Substitutions in an antibody Fv modelled against 3-isopropylmalate dehydratase small subunit

The target was the small subunit of 3-isopropylmalate dehydratase from Halobacteria, or possibly one domain of it: MTDRVPRTDGGTPPVDEPGRAWVFGDDIDTDQITPSRFLVSTEPAELAEHAFNDLRPAFSADVEAGDFVVAGENFGGGSSREHAPLSLIGAGVSAVVAQSFARIFFRNAINLGLPVLICPDAGAIEDGASVSIDLDAGLVYDHDAGETYEAEPLPQFLQELVDQGGLEAYTRQKLATTSE

The starting antibody Fv, numbered sequentially along each chain, was: VH: QVQLQQSDAELVKPGASVKISCKASGYTFTKHPIHWVKQKPEQGLEWIGYIKPKNDDTKYNEKFKGKATLTADKSSSTAYMQLNSLTSEDSAVYFCKMGSNGYWGQGTTLTVSS VL: DIVMTQSQKFMSTSLGNRVSVTCKASQNVKIRLAWFQQKPGQSPKTLIYSIKFRFSGVPDRFTGSGSGTDFTLTINNVQSEDLAEYFCQQHREEPHTFGGGTKLEIK

This is the structural model for those sequences.
């Protein structure tokens, strides 16, 4: 039982399936998500091996496909590089739920097919809690507490990008559909 | 494992006050409100209110304003409900509950008898 | 106040049957609807939250459904331990209000 789903070729596991919450604090920057010394590859699986390496070493060892990252204010600040969302995709993270995001991280995540949700009540989620998301309705379910938190819903076209697994996959699907 | 342990049953006289405790464990006490619920056999369940331990914010069912006072002690992870000017109408089982839909305490029976 | 009505005060069934307990809200409560089970002599326990999600430890024979103002708790393959009273509650608006309860008896 050593194979882990995190080695997918893009997209993320379904957000509506329950997964473990990995809870972080405020101001988690891209160097904390993916330390700069590991930015020699853009392969998600390779980046995932070092996700949160210095801040939370157990993450890369224990994360399972379908898990969630939960954070406070200003998640993903710093570099505009796509390595940080790629490392989370490679780890099999279904989505990131945070009180707020750095703007460039938010857009990079969407373009790469990583769902991101702004949830003012994200701080109520316990580390290790079972969570899932209704992306259409903008709802975050905290199954350990029996609570439902409202998140800002993604605009429909951004949700379509995420549902298809990012900008590249979305564009490919559009081209296939129009040629029929 | 989440547990809410309530104080023991109380037998008190009319006009007295009582303070019921609810000690929380197994989760971060400040992340969820503690709700209080009254149950009388013929009246079912009534929501009394909640307290948010993080900032002591409270909300009360209007019916219980002046009757119930909710407090919390972060250092002991314990919520309290004080009931004042007790009458026979206050005889009931009182429950604490984690958040809106979480775990329930075992209940505290209050008997107000002359 | 939002009034929660459980029109069935008592229900009787046999082991293995399927039963449905209904709850109607006087106003739209969106997803802020839960079901609680109270066995004789015990505290209530959360069964279902946000209309349809089973709380920790709840068997999958309990399902919740509905929307807006009309809600149903369904118990499939009723077991002897399901002898209890079942309450719905809304927490969309304060005061949070409970239904009057439905007592399930097993023949």
């Amino acid at each position: 039982m050593t194979d882990r789903v995190p080695r997918t070729d893009g997209g993320t596991p379904p957000v509506d399936e329950p997964g473990r919450a990995w809870v972080f604090g405020d101001d988690i920057d891209t160097d904390q998500i993916t330390p700069s010394r590991f930015l020699v590859s853009t392969e998600p699986a390779e980046l995932a091996e070092h996700a949160f390496n210095d801040l939370r070493p157990a993450f890369s060892a224990d994360v399972e496909a379908g898990d969630f990252v939960v954070a406070g204010e200003n998640f993903g600040g710093g570099s505009s590089r796509e390595h940080a969302p790629l490392s989370l995709i490679g780890a099999g993270v279904s989505a990131v739920v945070a009180q707020s995001f750095a703007r460039i991280f938010f857009r990079n995540a969407i373009n790469l097919g990583l769902p991101v949700l702004i949830c003012p009540d994200a701080g109520a989620i316990e580390d290790g809690a079972s969570v899932s998301i209704d992306l259409d309705a903008g709802l975050v379910y905290d199954h350990d507490a029996g609570e439902t938190y409202e998140a800002e819903p993604l605009p429909q076209f951004l949700q379509e990008l995420v549902d298809q697994g990012g900008l590249e996959a979305y564009t490919r699907q559009k081209l296939a559909t129009t040629s029929e | 494992q989440v547990q809410l342990q309530q104080s023991d049953a109380e037998l008190v006289k009319p006009g007295a006050s009582v303070k019921i405790s609810c000690k929380a464990s197994g989760y971060t006490f400040t992340k969820h409100p503690i709700h209080w619920v009254k149950q009388k056999p013929e009246q079912g369940l009534e929501w009394i209110g909640y307290i948010k331990p993080k900032n002591d914010d409270t909300k009360y069912n209007e019916k219980f304003k002046g009757k119930a006072t909710l407090t919390a002690d972060k250092s002991s992870s314990t919520a309290y409900m004080q009931l004042n000017s007790l009458t026979s109408e206050d005889s009931a089982v009182y429950f604490c509950k984690m958040g809106s839909n979480g775990y329930w305490g075992q209940g505290t029976t209050l008997t107000v008898s002359s | 106040d939002i009034v929660m009505t459980q029109s069935q005060k008592f229900m009787s069934t046999s082991l293995g049957n399927r039963v449905s307990v209904t709850c109607k809200a006087s106003q739209n409560v969106k997803i802020r609807l839960a079901w609680f089970q109270q066995k004789p002599g015990q505290s209530p326990k959360t069964l279902i939250y946000s209309i349809k999600f089973r709380f920790s430890g709840v068997p999958d024979r309990f399902t919740g459904s509905g929307s807006g103002t009309d809600f149903t708790l369904t118990i499939n393959n009723v077991q002897s331990e399901d002898l209890a009273e079942y309450f719905c509650q809304q927490h969309r608006e304060e005061p949070h209000t409970f239904g009057g309860g439905t007592k399930l008896e097993i023949k």

Nothing was measured experimentally: all structures were computed, and each outcome was judged from a predicted score for the interface.

The first candidate carried heavy Y103R in CDR-H3, which left predicted affinity essentially unchanged. Tyr103 had only grazed target Asp144, and the arginine, despite its complementary charge, formed no lasting contact with the target. The starting design remained the current lead.

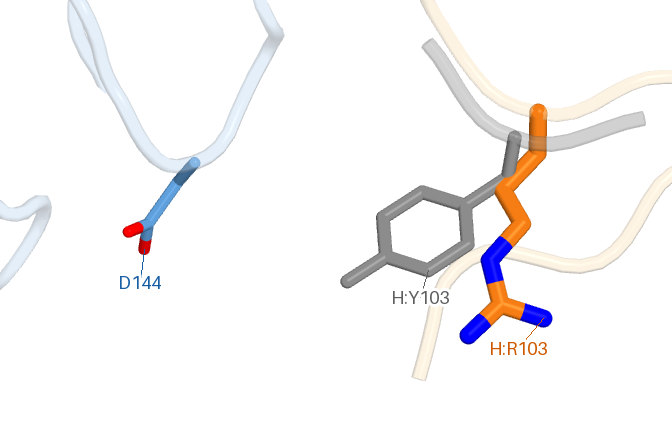
Heavy Y103R near target Asp144, with the old side chain in gray, the new one in orange and target residues in blue. These views use one predicted model apiece and draw its polar contacts as dashes; the discussion ignores those that don't recur across predictions.

Light R32H, in CDR-L1, was also neutral by the score and was not retained. Arg32 had formed a salt bridge with target Glu150 and a hydrogen bond to the Thr148 backbone, whereas the shorter histidine merely brushed Glu150. These polar interactions apparently contributed little on balance, perhaps because water competed for the same groups.

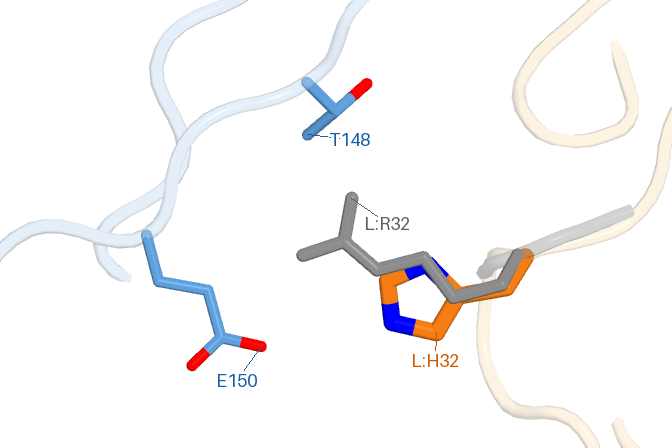
Light R32H with target Thr148 and Glu150.

Together, light Y49M in the framework and light F55L in CDR-L2 were predicted to impair binding severely. Tyr49 had hydrogen-bonded to target His143, and both aromatic residues had rested against Gly146. A glycine leaves the backbone exposed, offering a surface that flat rings may cover better than aliphatic chains. The candidate could not be placed reliably on the target, however, and neither substitution could be blamed individually.

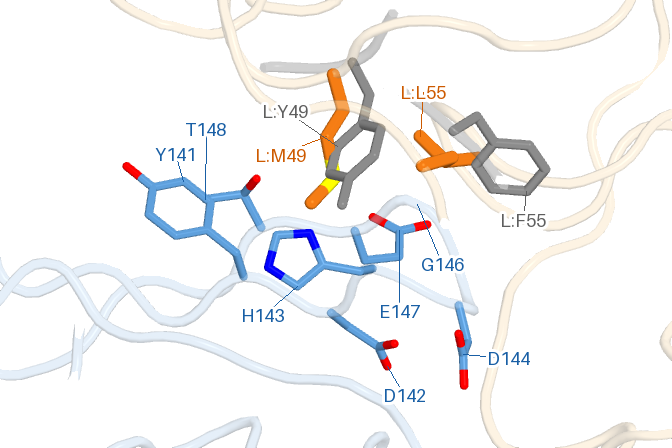
Light Y49M and F55L beside the target segment from Tyr141 to Thr148.

Predicted affinity decreased with heavy T28Q in CDR-H1. Thr28 had hydrogen-bonded to target Glu126 through both its backbone and its side chain, but glutamine kept only the backbone bond. The salt bridge from heavy Lys31 to Glu126 also disappeared, suggesting that the short hydroxyl side chain had helped to position the carboxylate.

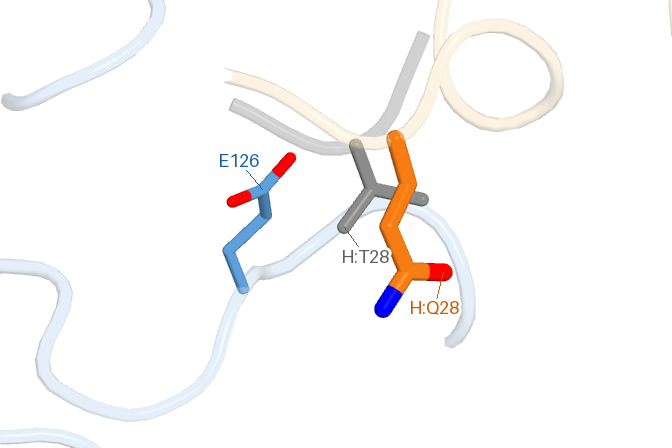
Heavy T28Q with target Glu126.

The candidate combining heavy G99S in CDR-H3 with light R32L was inferior by the score. Ser99 lay against target Glu147 and hydrogen-bonded to it, where glycine had scarcely made contact. Leu32, however, gave up the arginine's interactions with Thr148 and Glu150 for a marginal contact with Thr148, and heavy Lys31 lost its salt bridge to Glu126. Since histidine had been tolerated at light position 32, the loss of the arginine alone seemed an insufficient explanation.

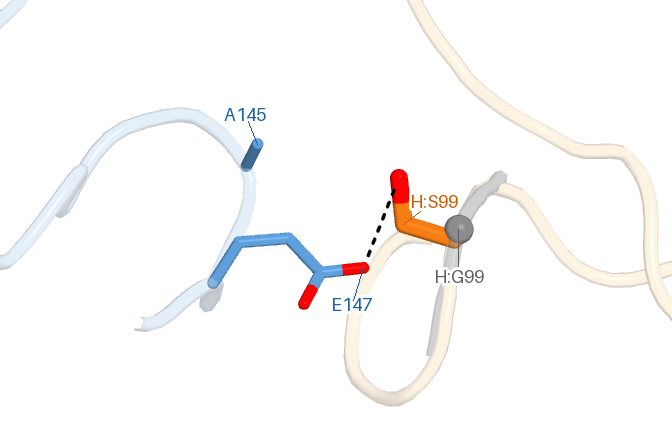
Heavy G99S with target Ala145 and Glu147.

Heavy N101T in CDR-H3, paired with light H96Y in CDR-L3, was computed to make little difference and was set aside. Threonine, another small polar residue, preserved the hydrogen bond from Asn101 to the backbone of target Gly146, although it no longer fitted as closely against that residue. Light position 96 had no persistent contact with the target in either form.

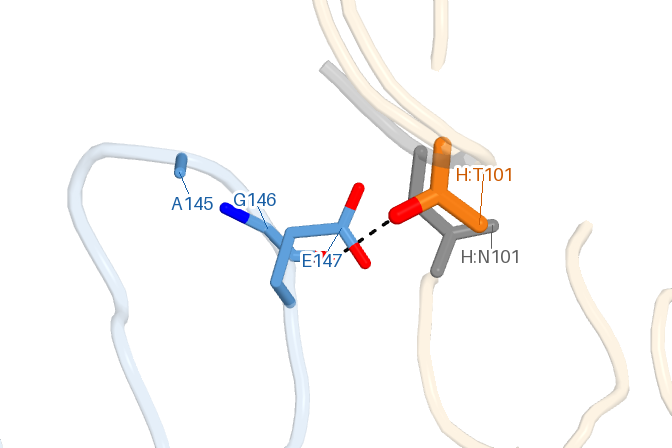
Heavy N101T with target Ala145, Gly146 and Glu147.

Heavy H32N in CDR-H1 and light F55W were jointly expected to reduce affinity sharply. His32 had leaned on target Ala124 and hydrogen-bonded to its backbone, while Phe55 had covered Gly146. Asparagine may have provided too little surface, or tryptophan too much bulk, but no dependable model of the complex emerged to distinguish these possibilities.

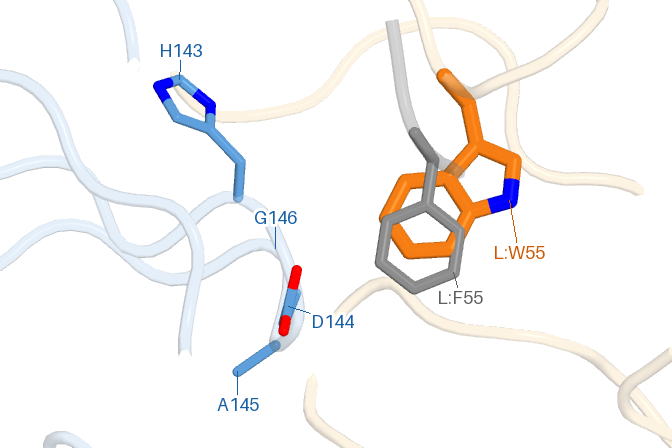
Light F55W with target His143, Asp144, Ala145 and Gly146.

The pairing of heavy N101Y with light F53D in CDR-L2 was computed to be highly unfavorable, and its binding geometry was left uncertain. One substitution put a large ring where Asn101 had bonded to the backbone of target Gly146. The other replaced the ring lying against Tyr141 and His143 with a carboxylate, which would be costly to bury and poorly matched to an acidic target. Either could have been responsible.

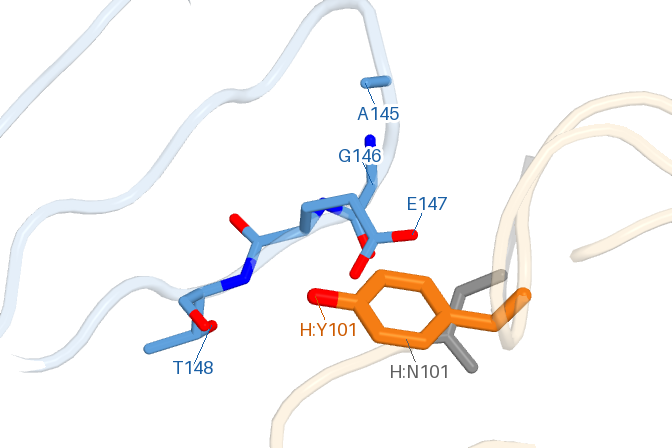
Heavy N101Y, laid onto the earlier design's pose, with target Ala145, Gly146, Glu147 and Thr148.

Predicted affinity fell steeply when heavy G99Y and heavy Y103F were introduced together. The original residues had made only glancing contacts, with target Glu147 and Asp144 respectively, and the candidate yielded no trustworthy placement. Because position 103 had already accepted arginine, crowding or distortion of CDR-H3 by Tyr99 was the more plausible cause, although it was not tested alone.

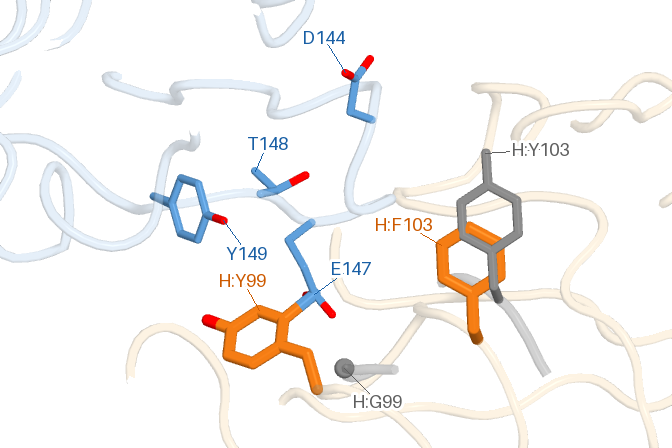
Heavy G99Y and Y103F with target Asp144, Glu147, Thr148 and Tyr149.

Heavy N101L on its own was predicted to impair binding greatly, again without a reliable bound structure. Leucine is close to asparagine in size, but its side chain cannot hydrogen-bond to the backbone of target Gly146. Considered alongside the threonine and tyrosine candidates, this suggested that the position needed a compact polar group.

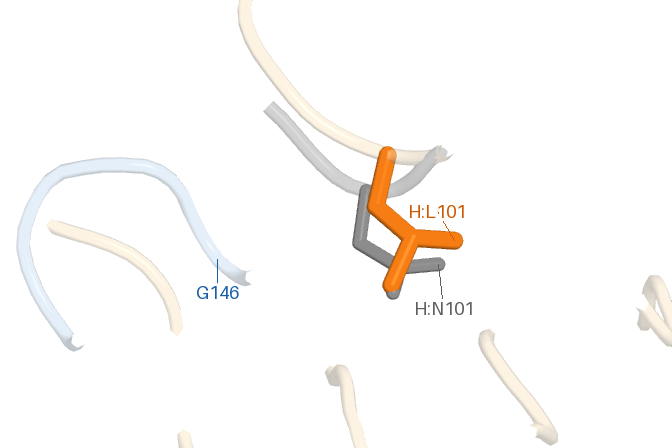
Heavy N101L with target Gly146.

Heavy S100N in CDR-H3, together with light I31V in CDR-L1, was predicted to improve binding. Ser100 had bonded to target Glu147 only through its backbone; asparagine kept that bond, added one from its side chain and nestled against the glutamate. Light position 31 shifted its contact from Thr148 to the hydrophobic Leu139, while light Arg32 settled against Thr148 and light Ser50 against Tyr141. Either substitution could have contributed, and both were carried forward in what became the current lead.

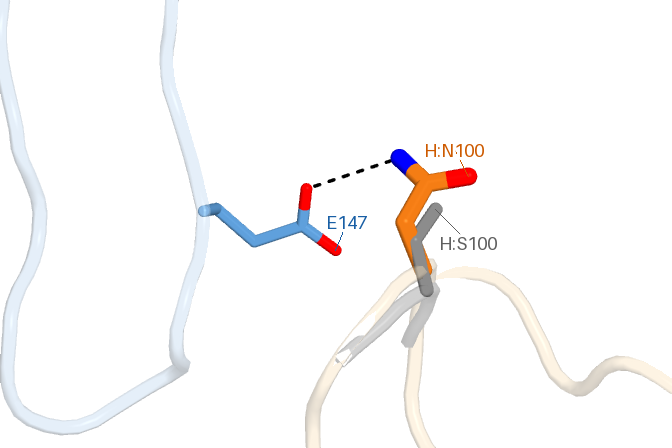
Heavy S100N with target Glu147.

Against this lead, light V31M was expected to reduce affinity. Valine had sat snugly against target Leu139, whereas methionine only skimmed Leu139 and Tyr141, and light Arg32 lost its close fit against Thr148. A short, branched side chain appeared to suit this site better than a long, flexible one, and valine was kept.

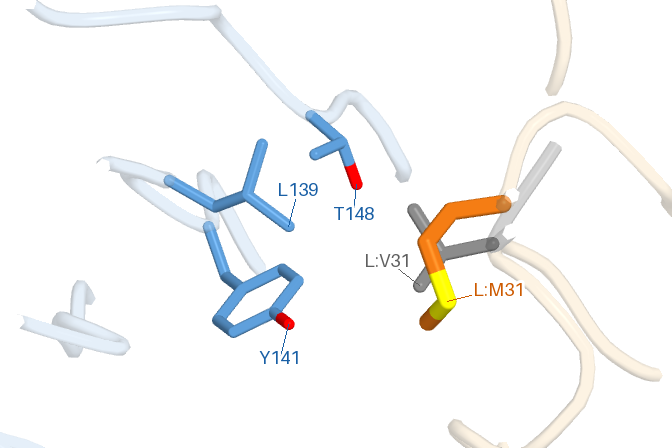
Light V31M with target Leu139, Tyr141 and Thr148.

A candidate bearing heavy G102T in CDR-H3 and light F55I was markedly inferior by the score. Unlike the glycine, which had hardly reached target Ala145, Thr102 hydrogen-bonded to its backbone and pressed against Ala145 and Gly146. Ile55, however, largely withdrew from Gly146, and the close contacts of heavy Asn101 with Gly146 and light Arg32 with Thr148 were lost. The threonine may have displaced its neighbors, or the phenyl ring may have been missed; the two effects were not separable.

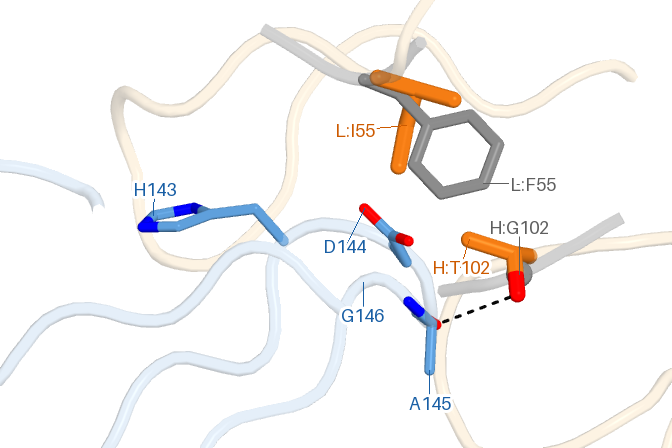
Heavy G102T and light F55I with target His143, Asp144, Ala145 and Gly146.

Heavy Y103R, now made in the current lead, again had no appreciable effect on predicted affinity and was not adopted. The faint contact between tyrosine and target Asp144 vanished with nothing to replace it, consistent with a peripheral position.

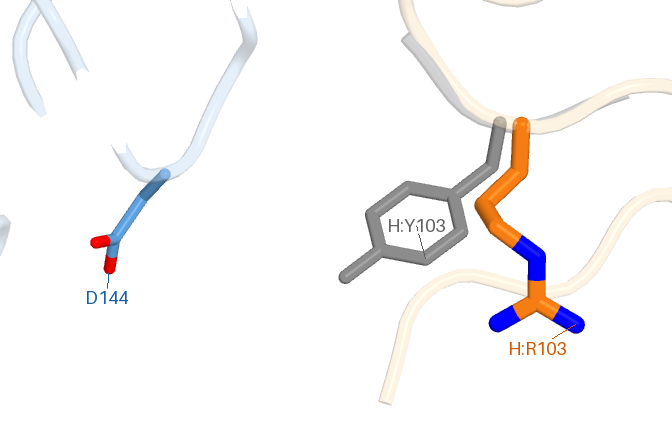
Heavy Y103R with target Asp144.

Predicted affinity increased with light Y49F. Removing the hydroxyl eliminated the hydrogen bond to target His143, but the ring still lay against His143 and Gly146, and light Phe55 gained contact with Ala145. The ring therefore seemed to be the useful part of the residue, while the hydroxyl may have cost more to bury than its bond repaid. This candidate became the current lead.

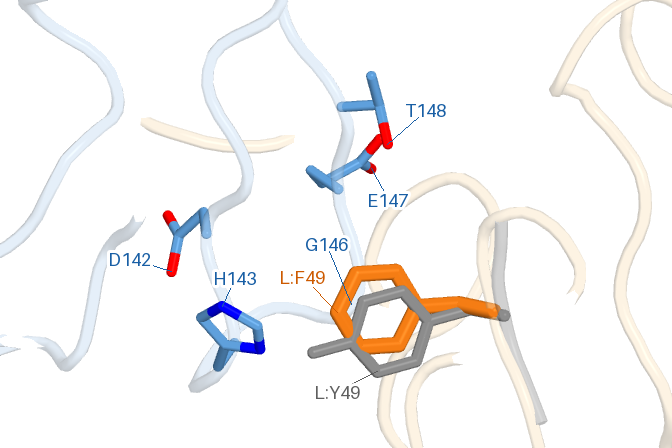
Light Y49F with target Asp142, His143, Gly146, Glu147 and Thr148.

Light R32W combined with light F53I was expected to enhance affinity further. Trp32 surrendered the salt bridge to target Glu150 and the hydrogen bond to the Thr148 backbone, but lay across both residues, a coverage that neither histidine nor leucine had achieved. Ile53 maintained the contacts with Tyr141 and His143. Nearby in the light chain, Phe49 reached Tyr141, Phe55 reached Asp144 and the Arg54 backbone hydrogen-bonded to His143, suggesting that CDR-L2 had seated more closely. The benefit could not be divided between the substitutions, and both entered the current lead.

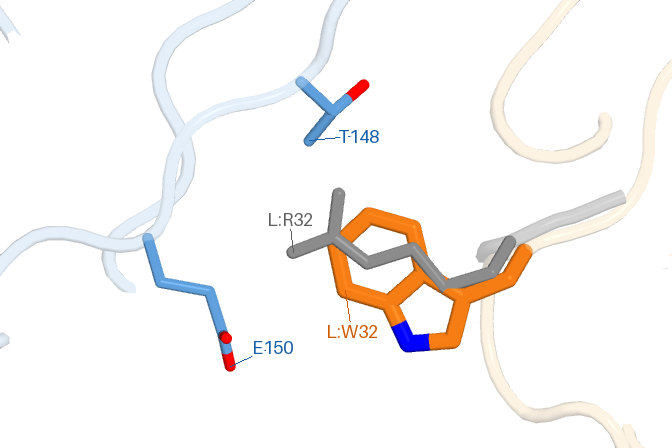
Light R32W with target Thr148 and Glu150.

Heavy Y27E in CDR-H1 with heavy G99D was computed to be strongly unfavorable. Glu27 lost the tyrosine's slight contact with target Glu126, and Asp99 pressed its negative charge against Glu147, which was probably repulsive. CDR-H1 also rearranged: Thr28 moved against Glu126 and His32 hydrogen-bonded to it, but Thr28 lost its backbone bond to that residue and Lys31 lost its hold on Gly123 and Ala124. Neither substitution was isolated, and neither was kept.

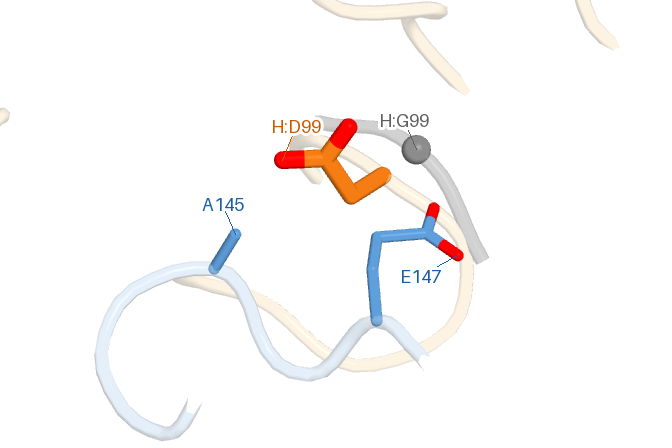
Heavy G99D with target Ala145 and Glu147.

The best design overall thus contained heavy S100N and light I31V, R32W, Y49F and F53I. It was far superior to the starting design by the score, and its interface was predicted with confidence. Its sequence was: VH: QVQLQQSDAELVKPGASVKISCKASGYTFTKHPIHWVKQKPEQGLEWIGYIKPKNDDTKYNEKFKGKATLTADKSSSTAYMQLNSLTSEDSAVYFCKMGNNGYWGQGTTLTVSS VL: DIVMTQSQKFMSTSLGNRVSVTCKASQNVKVWLAWFQQKPGQSPKTLIFSIKIRFSGVPDRFTGSGSGTDFTLTINNVQSEDLAEYFCQQHREEPHTFGGGTKLEIK

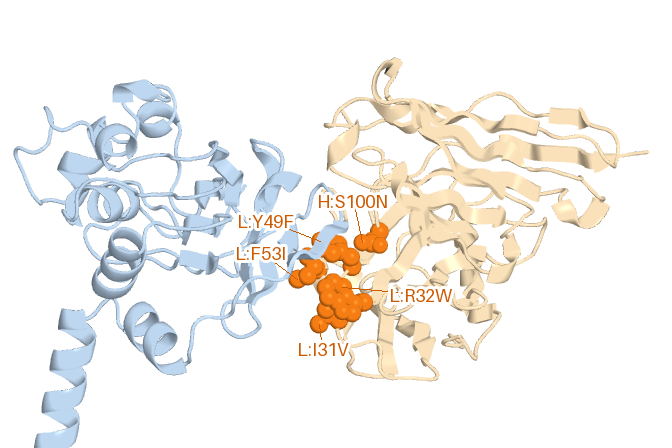
The final complex, with the target in pale blue, the binder in pale orange and side chains that differ from the start as orange spheres.

The predictions favored a binder that covered the target strands and connecting loop from Leu139 to Glu150 with a largely nonpolar light-chain surface. This meant a short, branched residue at light 31 against Leu139, a broad ring at light 32 over Thr148 and Glu150, a hydrophobic residue at light 53 against Tyr141 and His143, and phenylalanines at light 49 and 55 over Gly146 and its neighbors. Light Ser50, Ser56 and the Arg54 backbone supplemented this surface with hydrogen bonds to Thr148, Asp144 and His143.

From the heavy chain, the predictions favored polar partners: asparagine at 100 for target Glu147, asparagine or threonine at 101 for the Gly146 backbone, and Thr28 with Lys31 for Glu126. Heavy 103 was comparatively indifferent. They disfavored leucine at heavy 101 and longer side chains at heavy 28 or light 31. On the weaker evidence of paired substitutions, they also argued against replacing heavy Gly99, Gly102 or light Phe55, and against adding carboxylates that would face this acidic surface.